Shaping a minibinder against a HIRAN domain protein

The target is a HIRAN domain-containing protein from Corynebacterium hindlerae, possibly a single domain of it.

Target sequence: MHIYQVNQSDRFEVIIVGDEFCAETVSLIQSDQFWVALIPEPDHPEDSHAVSVRFRGQCIGYLSAYRAHQYLPEILAIIASGRVPFVRAAMTKLSPTSQDIYLALPQPGLLLRGDIPPAHPGFRPPPMFGRPLMA

Starting minibinder, 94 residues: MVKISLLRLSSFSSSERRELMLFVLKELRESYPDNPEGKRMVEKAKKYLKAGDEENVIFVLIRVLSEFYGASEEEAWTIVYLYVEAFAKRLKKR

Predicted structure:
């Protein structure tokens, strides 16, 4: 798997949801700004379009359902190329147990910084990103 | 420094952890074939694995991603975690 830093906005404007349920992992964040991965969860029992937000691989929240639907086509294209989409995040503590976490995501349709190189021959997506390709 | 305990390797048996390390080393070698120093580091990690030094296997993987492929610490540990997660899902299918 290769790292792909998506096109970054100058502003941290896209808030994540569900971070209040990820207190243990959020407590590991020691800086105001940091890298997160955007990982689809197609096997999510409540929403097959769910996109998790990952700090050091562990979930710290999700894109809202509305935002997930907007970004998912580009996220899936990056993943299909054998790459993991990363974006900058910023955290503001509101209380000892509460925070806002914003992503520097540009407008939908602008995540790609140019052409994505084709997947390496023989690459297959890991099972966590969806159904395996048929053999 | 990020602790290896974050990968939750204790949930695997000894033989499963060895299989996981071989899986991740294979995936890393195939994903990053064009770097001779990366290849050398992967071979060094195989020696750590033979010696049972799982911690140094993981740190070699982090070092390859950060030193030869420009990953931040957060990005490198995310990639390693995703390999562990993929392996765990593979085991569930058995």
């Amino acid at each position: 798997m290769h790292i792909y830093q998506v096109n970054q906005s100058d502003r941290f404007e896209v808030i994540i949801v569900g971070d209040e349920f990820c207190a243990e992992t959020v407590s590991l964040i020691q800086s105001d700004q940091f890298w997160v991965a955007l990982i689809p969860e197609p096997d999510h029992p409540e929403d097959s379009h769910a996109v998790s937000v990952r700090f050091r691989g562990q979930c710290i929240g999700y894109l809202s359902a509305y935002r997930a639907h907007q970004y998912l086509p580009e996220i899936l294209a990056i993943i299909a190329s054998g790459r993991v989409p990363f974006v900058r995040a910023a955290m503001t503590k509101l209380s000892p147990t509460s925070q806002d976490i914003y992503l520097a995501l540009p407008q939908p349709g602008l995540l790609l910084r140019g052409d994505i190189p084709p997947a390496h021959p023989g690459f297959r997506p890991p099972p966590m990103f969806g159904r395996p390709l048929m053999a | 420094m990020v602790k290896i305990s974050l990968l939750r390797l204790s949930s695997f048996s000894s033989s499963e952890r060895r299989e996981l390390m071989l899986f991740v080393l294979k995936e890393l070698r195939e994903s990053y074939p064009d770097n001779p120093e990366g290849k050398r580091m992967v071979e060094k990690a195989k020696k750590y694995l033979k010696a049972g030094d799982e911690e140094n296997v993981i740190f070699v993987l982090i070092r390859v991603l950060s030193e030869f492929y420009g990953a931040s610490e957060e990005e490198a540990w995310t990639i390693v975690y995703l390999y562990v997660e993929a392996f765990a899902k593979r085991l569930k299918k058995r």

The site combines hydrophobic strand residues (Ile3, Trp35, Val84, Phe86), positively charged Arg54 and Arg56, the target's N-terminus and its long C-terminal loop. The binder meets it mainly through helix 4. All structures here are models, and every effect on binding is an estimate that no experiment has tested. Each step changes binder residues in the working design, the best so far, and is compared with it.

1. Isoleucine 79 goes to leucine, glutamate 85 to arginine and alanine 86 to leucine. Ile79 rests on target Ile3, Val84 and Phe86, Glu85 pairs with target Arg54, and Ala86 touches target Met128. Predicted affinity falls sharply, and no reliable pose emerges. Placing arginine opposite arginine is a plausible cause, though the changes are not tested separately.

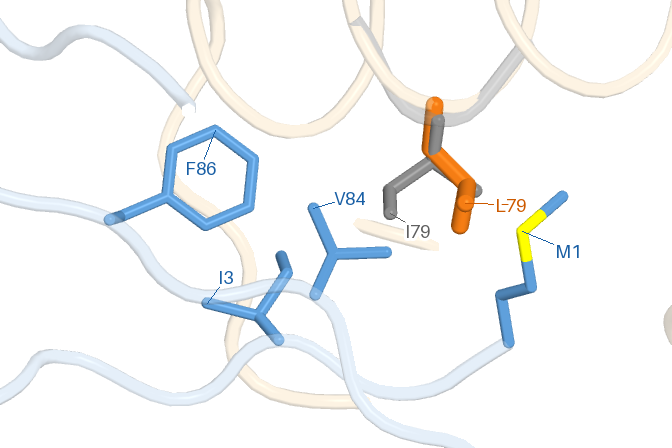
Isoleucine 79 (gray) to leucine (orange), overlaid on the earlier pose, with target Met1, Ile3, Val84 and Phe86 in blue. Here and below, any dashes link polar atoms that lie close in one sampled model; the description keeps to bonds found in a majority of the models.

2. The changes are glutamate 30 to methionine, glutamate 85 to histidine and arginine 90 to proline. Glu30 grazes target His120, Glu85 bridges to target Arg54, and Arg90 has no lasting contact. Computed binding goes far down, leaving the pose uncertain. Histidine probably weakens the charge pairing, and proline may disturb helix 4.

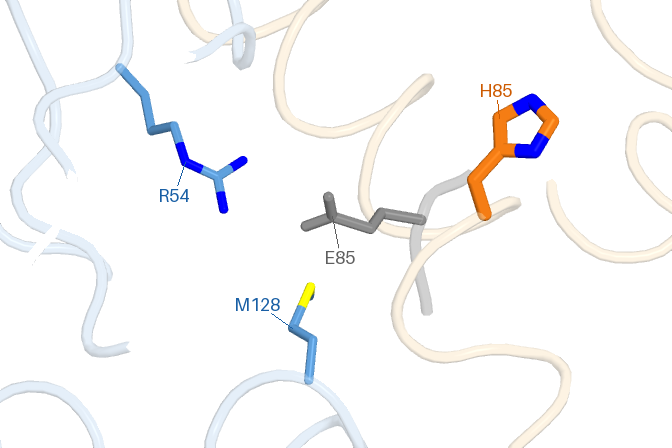
Glutamate 85 to histidine, overlaid on the earlier pose near target Arg54 and Met128.

3. This step takes leucine 6 to serine, glutamate 74 to aspartate and lysine 89 to arginine. On the target, Leu6 brushes Leu28 and Gln58, Glu74 meets Phe34, Phe55 and the Trp35 backbone, and Lys89 bonds to the Met128 backbone. Predicted affinity rises, and this becomes the working design. Asp74 keeps the Trp35 hydrogen bond and adds a salt bridge to target Arg56, while Arg89 bonds to the backbone of target Gly130 and Arg131. The shorter acid may place its charge better, and arginine offers more hydrogen-bond donors, but neither effect is isolated.

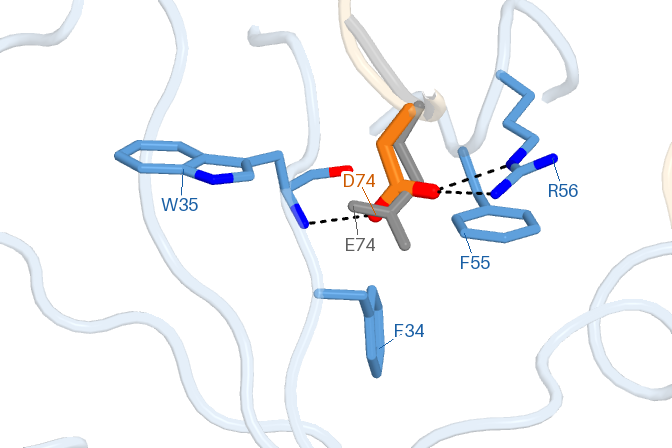
Glutamate 74 to aspartate, beside target Phe34, Trp35, Phe55 and Arg56.

4. Methionine 1 goes to glycine, valine 2 to isoleucine and isoleucine 58 to valine. Binder Met1 skims target Leu28 and Gln30, Val2 leans on target Arg56, and Ile58 lacks a steady partner. Computed binding is essentially unchanged, so the working design stays. Ile2 still meets Arg56, suggesting that the interface is little disturbed.

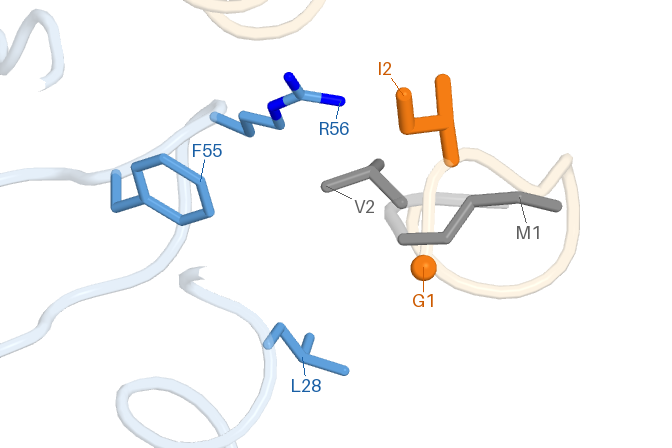
Valine 2 to isoleucine and methionine 1 to glycine, with target Leu28, Phe55 and Arg56.

5. Next come glutamate 30 to isoleucine, serine 31 to glycine and arginine 89 to glutamate. The backbones of Glu30 and Ser31 bond to target His120 and His2 respectively, and Arg89 holds target Gly130 and Arg131. Predicted affinity falls steeply, with no dependable pose. Glutamate cannot donate arginine's hydrogen bonds, and glycine may loosen helix 1.

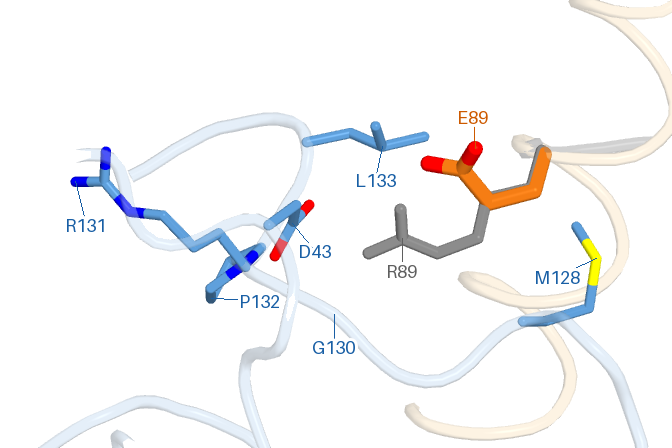
Arginine 89 to glutamate, overlaid on the earlier pose near target Gly130, Arg131 and Leu133.

6. Tyrosine 32 changes to glutamate, aspartate 74 to leucine and tyrosine 83 to leucine. Both tyrosines bond to the target's Met1 backbone, and Asp74 engages target Trp35 and Arg56. Computed binding goes down heavily, and the binder's placement is unclear. Leucine side chains form neither hydrogen bonds nor salt bridges, which may account for the loss.

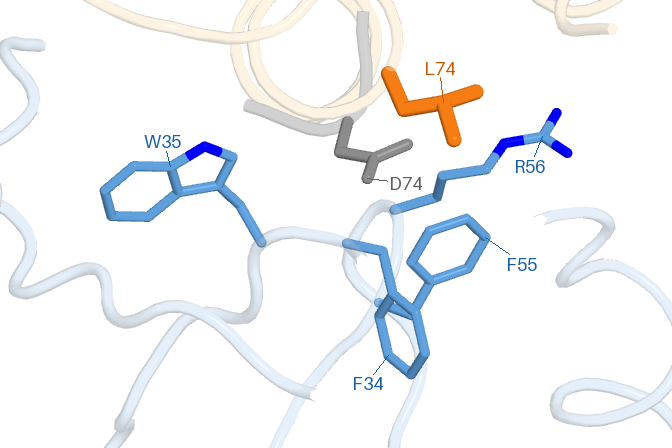
Aspartate 74 to leucine, beside target Trp35, Phe55 and Arg56.

7. The changes are valine 2 to threonine, arginine 8 to phenylalanine and glutamate 30 to glutamine. The old residues contact target Arg56, Met134 and His120, in that order. Predicted affinity falls. Thr2 and Phe8 find no steady partners, and Gln30 only grazes target Arg124. Binder Leu7 and Phe12 now reach Met134, apparently without making up the difference.

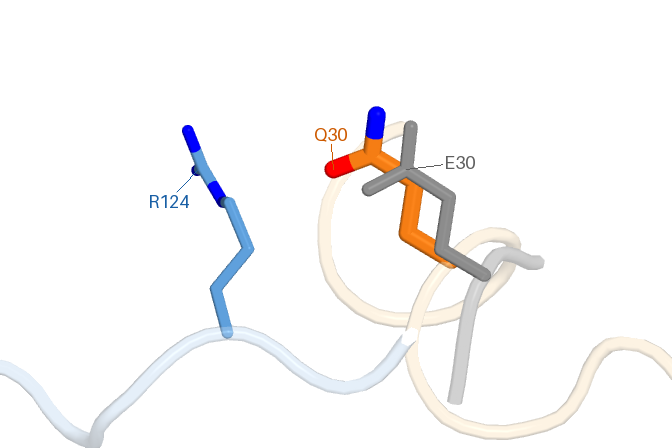
Glutamate 30 to glutamine, near target Arg124.

8. Tyrosine 69 goes to glutamate, tyrosine 81 to tryptophan and alanine 86 to glutamine. Tyr69 has no lasting contact, Tyr81 covers target Gly57 and Gln58, and Ala86 now just brushes target Met1. Computed binding goes up, and all three changes enter the working design. Glu69 hydrogen-bonds to target His2 and the Ile3 backbone, Trp81 covers the same patch as before, and Gln86 meets target Pro127 and bonds to the Met128 backbone. Together these plausibly outweigh hydrogen bonds lost from binder residues 30 to 32.

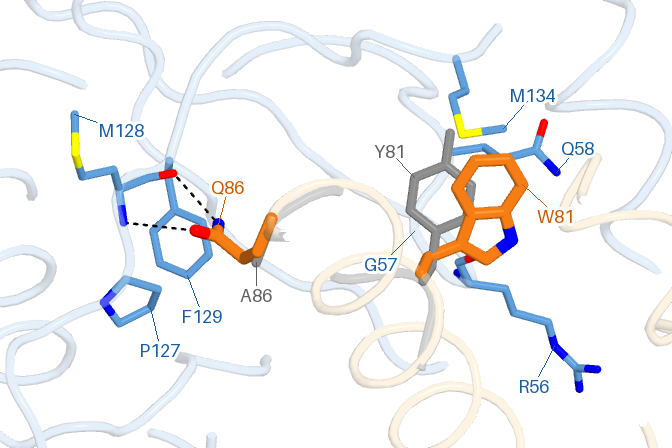
Tyrosine 81 to tryptophan and alanine 86 to glutamine, with target Gly57, Gln58, Pro127 and Met128.

9. This step takes leucine 20 to isoleucine, valine 57 to alanine and alanine 88 to leucine. Only Ala88 reaches the target, faintly, at Leu133. The result is a fall in predicted affinity. Leu88 gains target Met134, but Arg8 lets go of target Ala135 and Trp81 of target Gln58. The other two changes might impair the binder's own packing, which interface contacts cannot show.

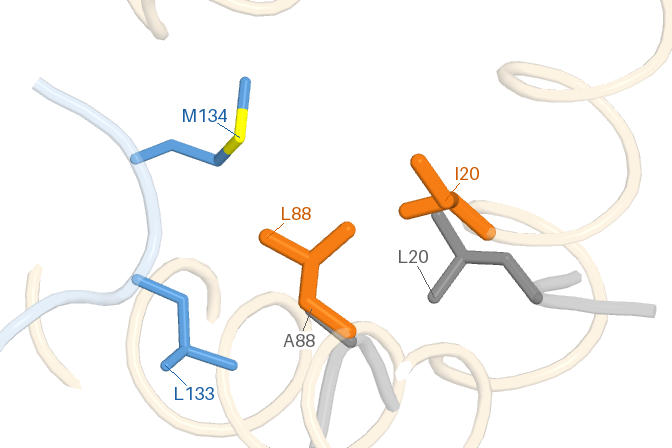
Alanine 88 to leucine and leucine 20 to isoleucine, with target Leu133 and Met134.

10. Phenylalanine 12 changes to valine, serine 72 to asparagine and threonine 78 to serine. On the target, Phe12 touches Met134, Ser72 skims Trp35, and Thr78 lies against Phe86 while bonding to the Arg56 and Gly57 backbone. Computed binding goes down sharply. Val12 retains its contact and Asn72 settles on Trp35, but Ser78 loses Gly57. Threonine's methyl may orient its hydroxyl, although these modest shifts do not fully explain so large a drop.

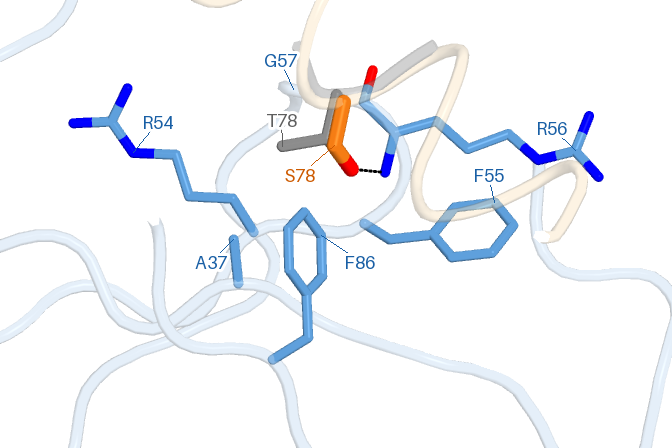
Threonine 78 to serine, among target Arg56, Gly57 and Phe86.

11. Next come aspartate 74 to tyrosine, leucine 82 to methionine and arginine 89 to methionine. Asp74 pairs with target Arg56, Leu82 nestles among target Met1, Ile39, Val84 and Phe129, and Arg89 grips the target's C-terminal loop. Predicted affinity falls a long way, and no trustworthy pose remains. Removing two charged anchors together is a likely reason.

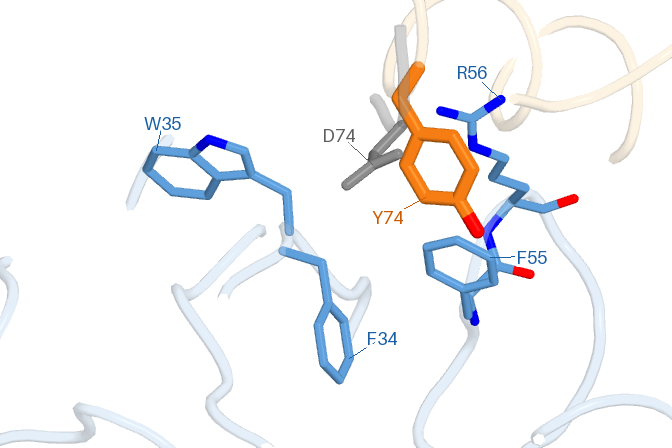
Aspartate 74 to tyrosine, overlaid on the earlier pose near target Trp35, Phe55 and Arg56.

12. Glutamate 75 goes to asparagine, tyrosine 83 to phenylalanine and arginine 89 to glutamate. Glu75 spans target Ile3, Trp35 and Phe86 and bonds to Gln5, while Tyr83 bonds to target Met1 and Arg89 to target Gly130 and Arg131. Computed binding goes far down. Asn75 no longer reaches Ile3 or Gln5, Phe83 touches Met1 without the hydrogen bond, and Glu89 disengages. The lost polar contacts probably add up.

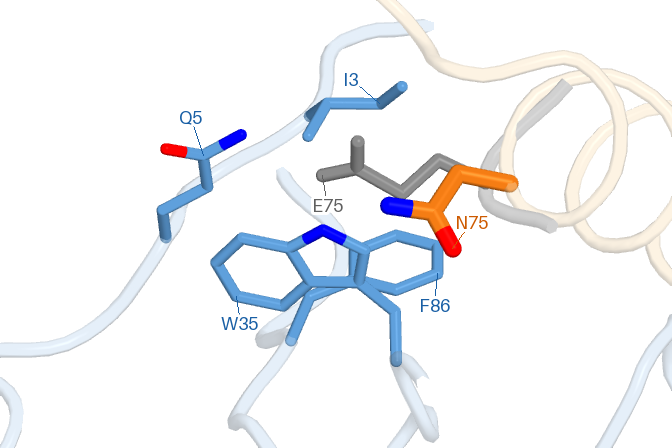
Glutamate 75 to asparagine, with target Ile3, Gln5, Trp35 and Phe86.

13. The changes are alanine 71 to leucine, leucine 82 to proline and glutamate 85 to alanine. Ala71 grazes target Ile3, Leu82 sits by target Ile39 and Val84, and Glu85 pairs with target Arg54. A large fall in predicted affinity follows, without a credible pose. Proline probably distorts helix 4, and alanine cannot keep the salt bridge.

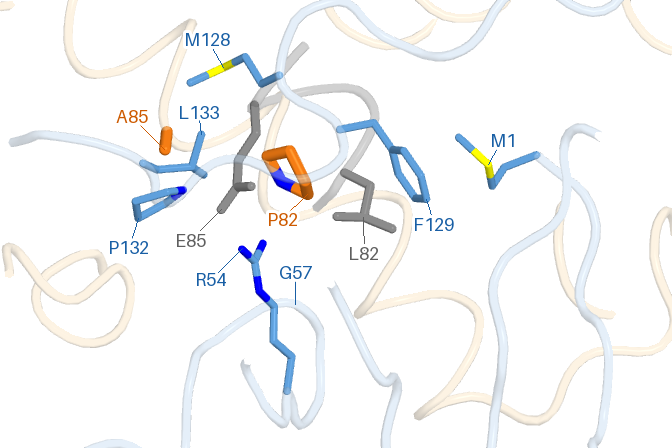
Leucine 82 to proline and glutamate 85 to alanine, near target Met1, Arg54, Phe129 and Pro132.

14. Glutamate 69 changes to arginine, glutamate 85 to serine and glutamine 86 to tryptophan. Their target partners are His2 and Ile3 for Glu69, Arg54 and Pro132 for Glu85, and Pro127 and Met128 for Gln86. Computed binding goes down steeply. Arg69 keeps His2 but loses Ile3, Ser85 leaves Arg54, and Trp86 lies on target Pro126 and Met128 without a hydrogen bond. Added bulk seems a poor substitute for these polar links.

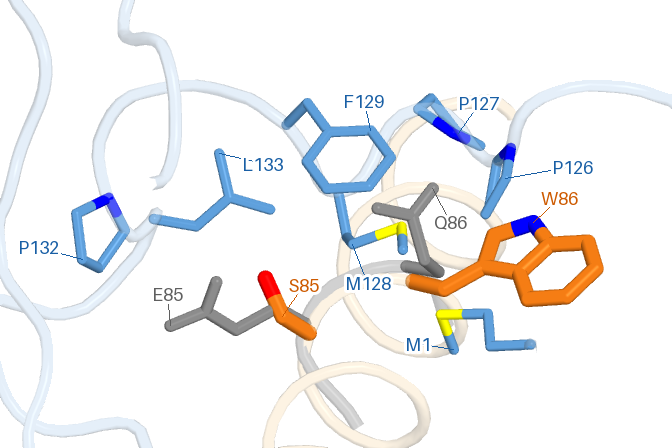
Glutamine 86 to tryptophan and glutamate 85 to serine, with target Pro126, Pro127, Met128 and Pro132.

15. This step takes methionine 1 to threonine, glutamate 69 to histidine and threonine 78 to isoleucine. The binder's Met1 backbone bonds to target Gln30, Glu69 to target His2 and Ile3, and Thr78 to target Arg56 and Gly57. Predicted affinity falls greatly, and the pose is unresolved. Isoleucine is larger than threonine and lacks its hydroxyl, so it may crowd a backbone it cannot bond to.

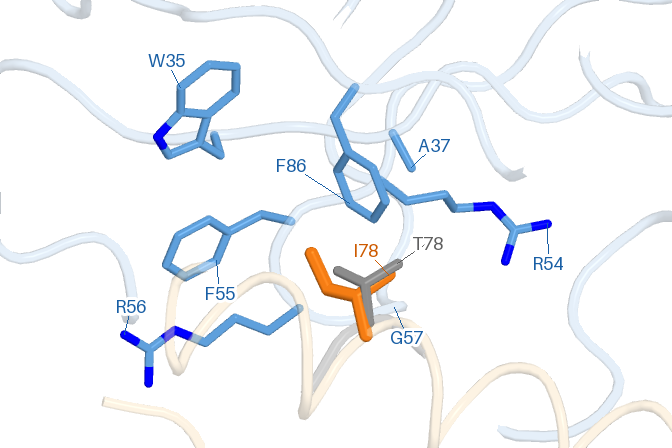
Threonine 78 to isoleucine, overlaid on the earlier pose among target Arg56, Gly57 and Phe86.

16. Aspartate 74 goes to valine, leucine 82 to phenylalanine and arginine 89 to histidine. Asp74 holds target Trp35 and Arg56, Leu82 contacts target Ile39 and Val84, and Arg89 reaches target Gly130 and Arg131. Computed binding goes down markedly, with no convincing placement. Valine lacks the charge, phenylalanine may be too bulky, and histidine may be too short.

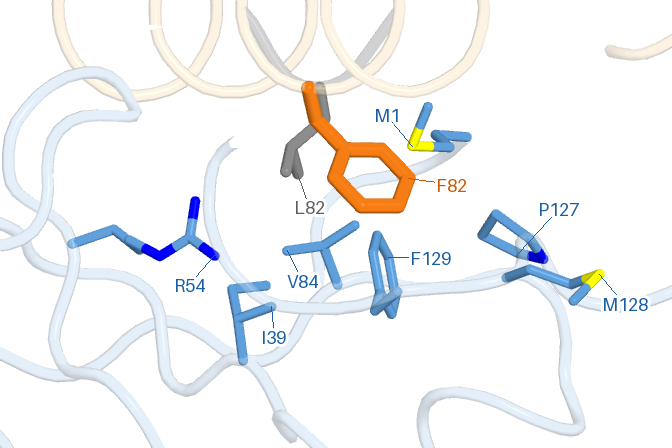
Leucine 82 to phenylalanine, overlaid on the earlier pose among target Met1, Ile39, Val84 and Phe129.

17. Next come valine 2 to leucine, serine 72 to tyrosine and glutamate 75 to tryptophan. Val2 touches target Arg56, Ser72 skims target Trp35, and Glu75 bonds to target Gln5. Predicted affinity falls sharply, and the model settles on no clear pose. Two large rings so close together may not fit against the target's strands.

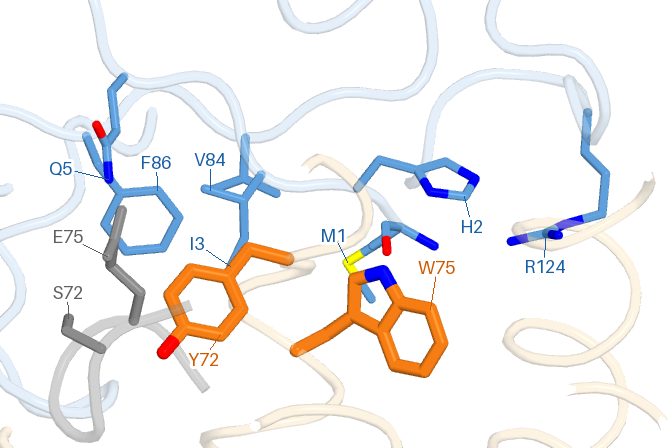
Glutamate 75 to tryptophan and serine 72 to tyrosine, overlaid on the earlier pose near target Ile3, Gln5 and Phe86.

18. Leucine 65 changes to valine, alanine 71 to arginine and glutamate 85 to aspartate. Leu65 brushes target Met1, Ala71 grazes target Ile3, and Glu85 pairs with target Arg54. Computed binding goes far down, leaving the pose in doubt. Aspartate keeps the charge but may lack the reach, and Arg71 could crowd the interface.

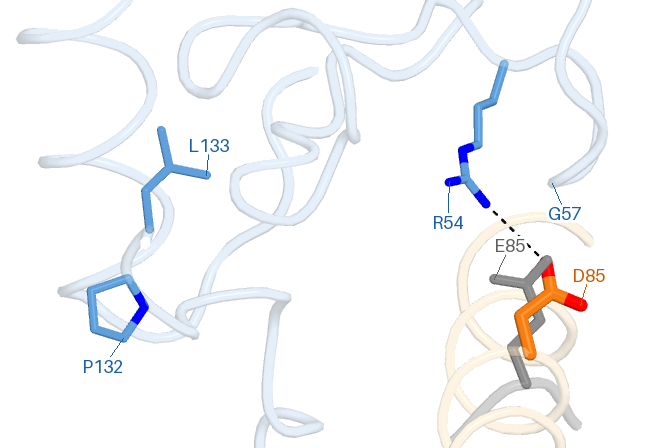
Glutamate 85 to aspartate, near target Arg54 and Pro132.

The best design overall carries the changes from steps 3 and 8: Ser6, Glu69, Asp74, Trp81, Gln86 and Arg89. Its predicted affinity is far above that of the start, and its interface is modeled with confidence.

Final sequence: MVKISSLRLSSFSSSERRELMLFVLKELRESYPDNPEGKRMVEKAKKYLKAGDEENVIFVLIRVLSEFEGASEDEAWTIVWLYVEQFARRLKKR

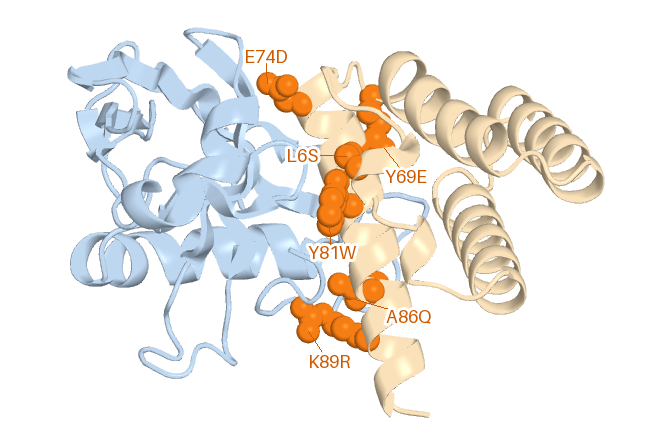
The final complex, with the target pale blue, the binder pale orange and side chains that differ from the start as orange spheres.

For this target, the predictions favor a helix with a hydrophobic center and polar anchors around it, though grouped changes make each position's role an inference. Binder Ile79 and Leu82 supply aliphatic packing around target Val84, and Trp81 lays a ring over target Gly57. Acids face the target's arginines, a short Asp74 at Arg56 and a longer Glu85 at Arg54, while Glu75 reaches target Gln5. Glu69, Thr78, Tyr83, Gln86 and Arg89 provide polar groups that bond to the target's backbone. The predictions disfavor removing those acids or hydrogen-bonding groups, reversing the charge at 85 or 89, forcing large rings into 75 or 82, and putting proline in helix 4.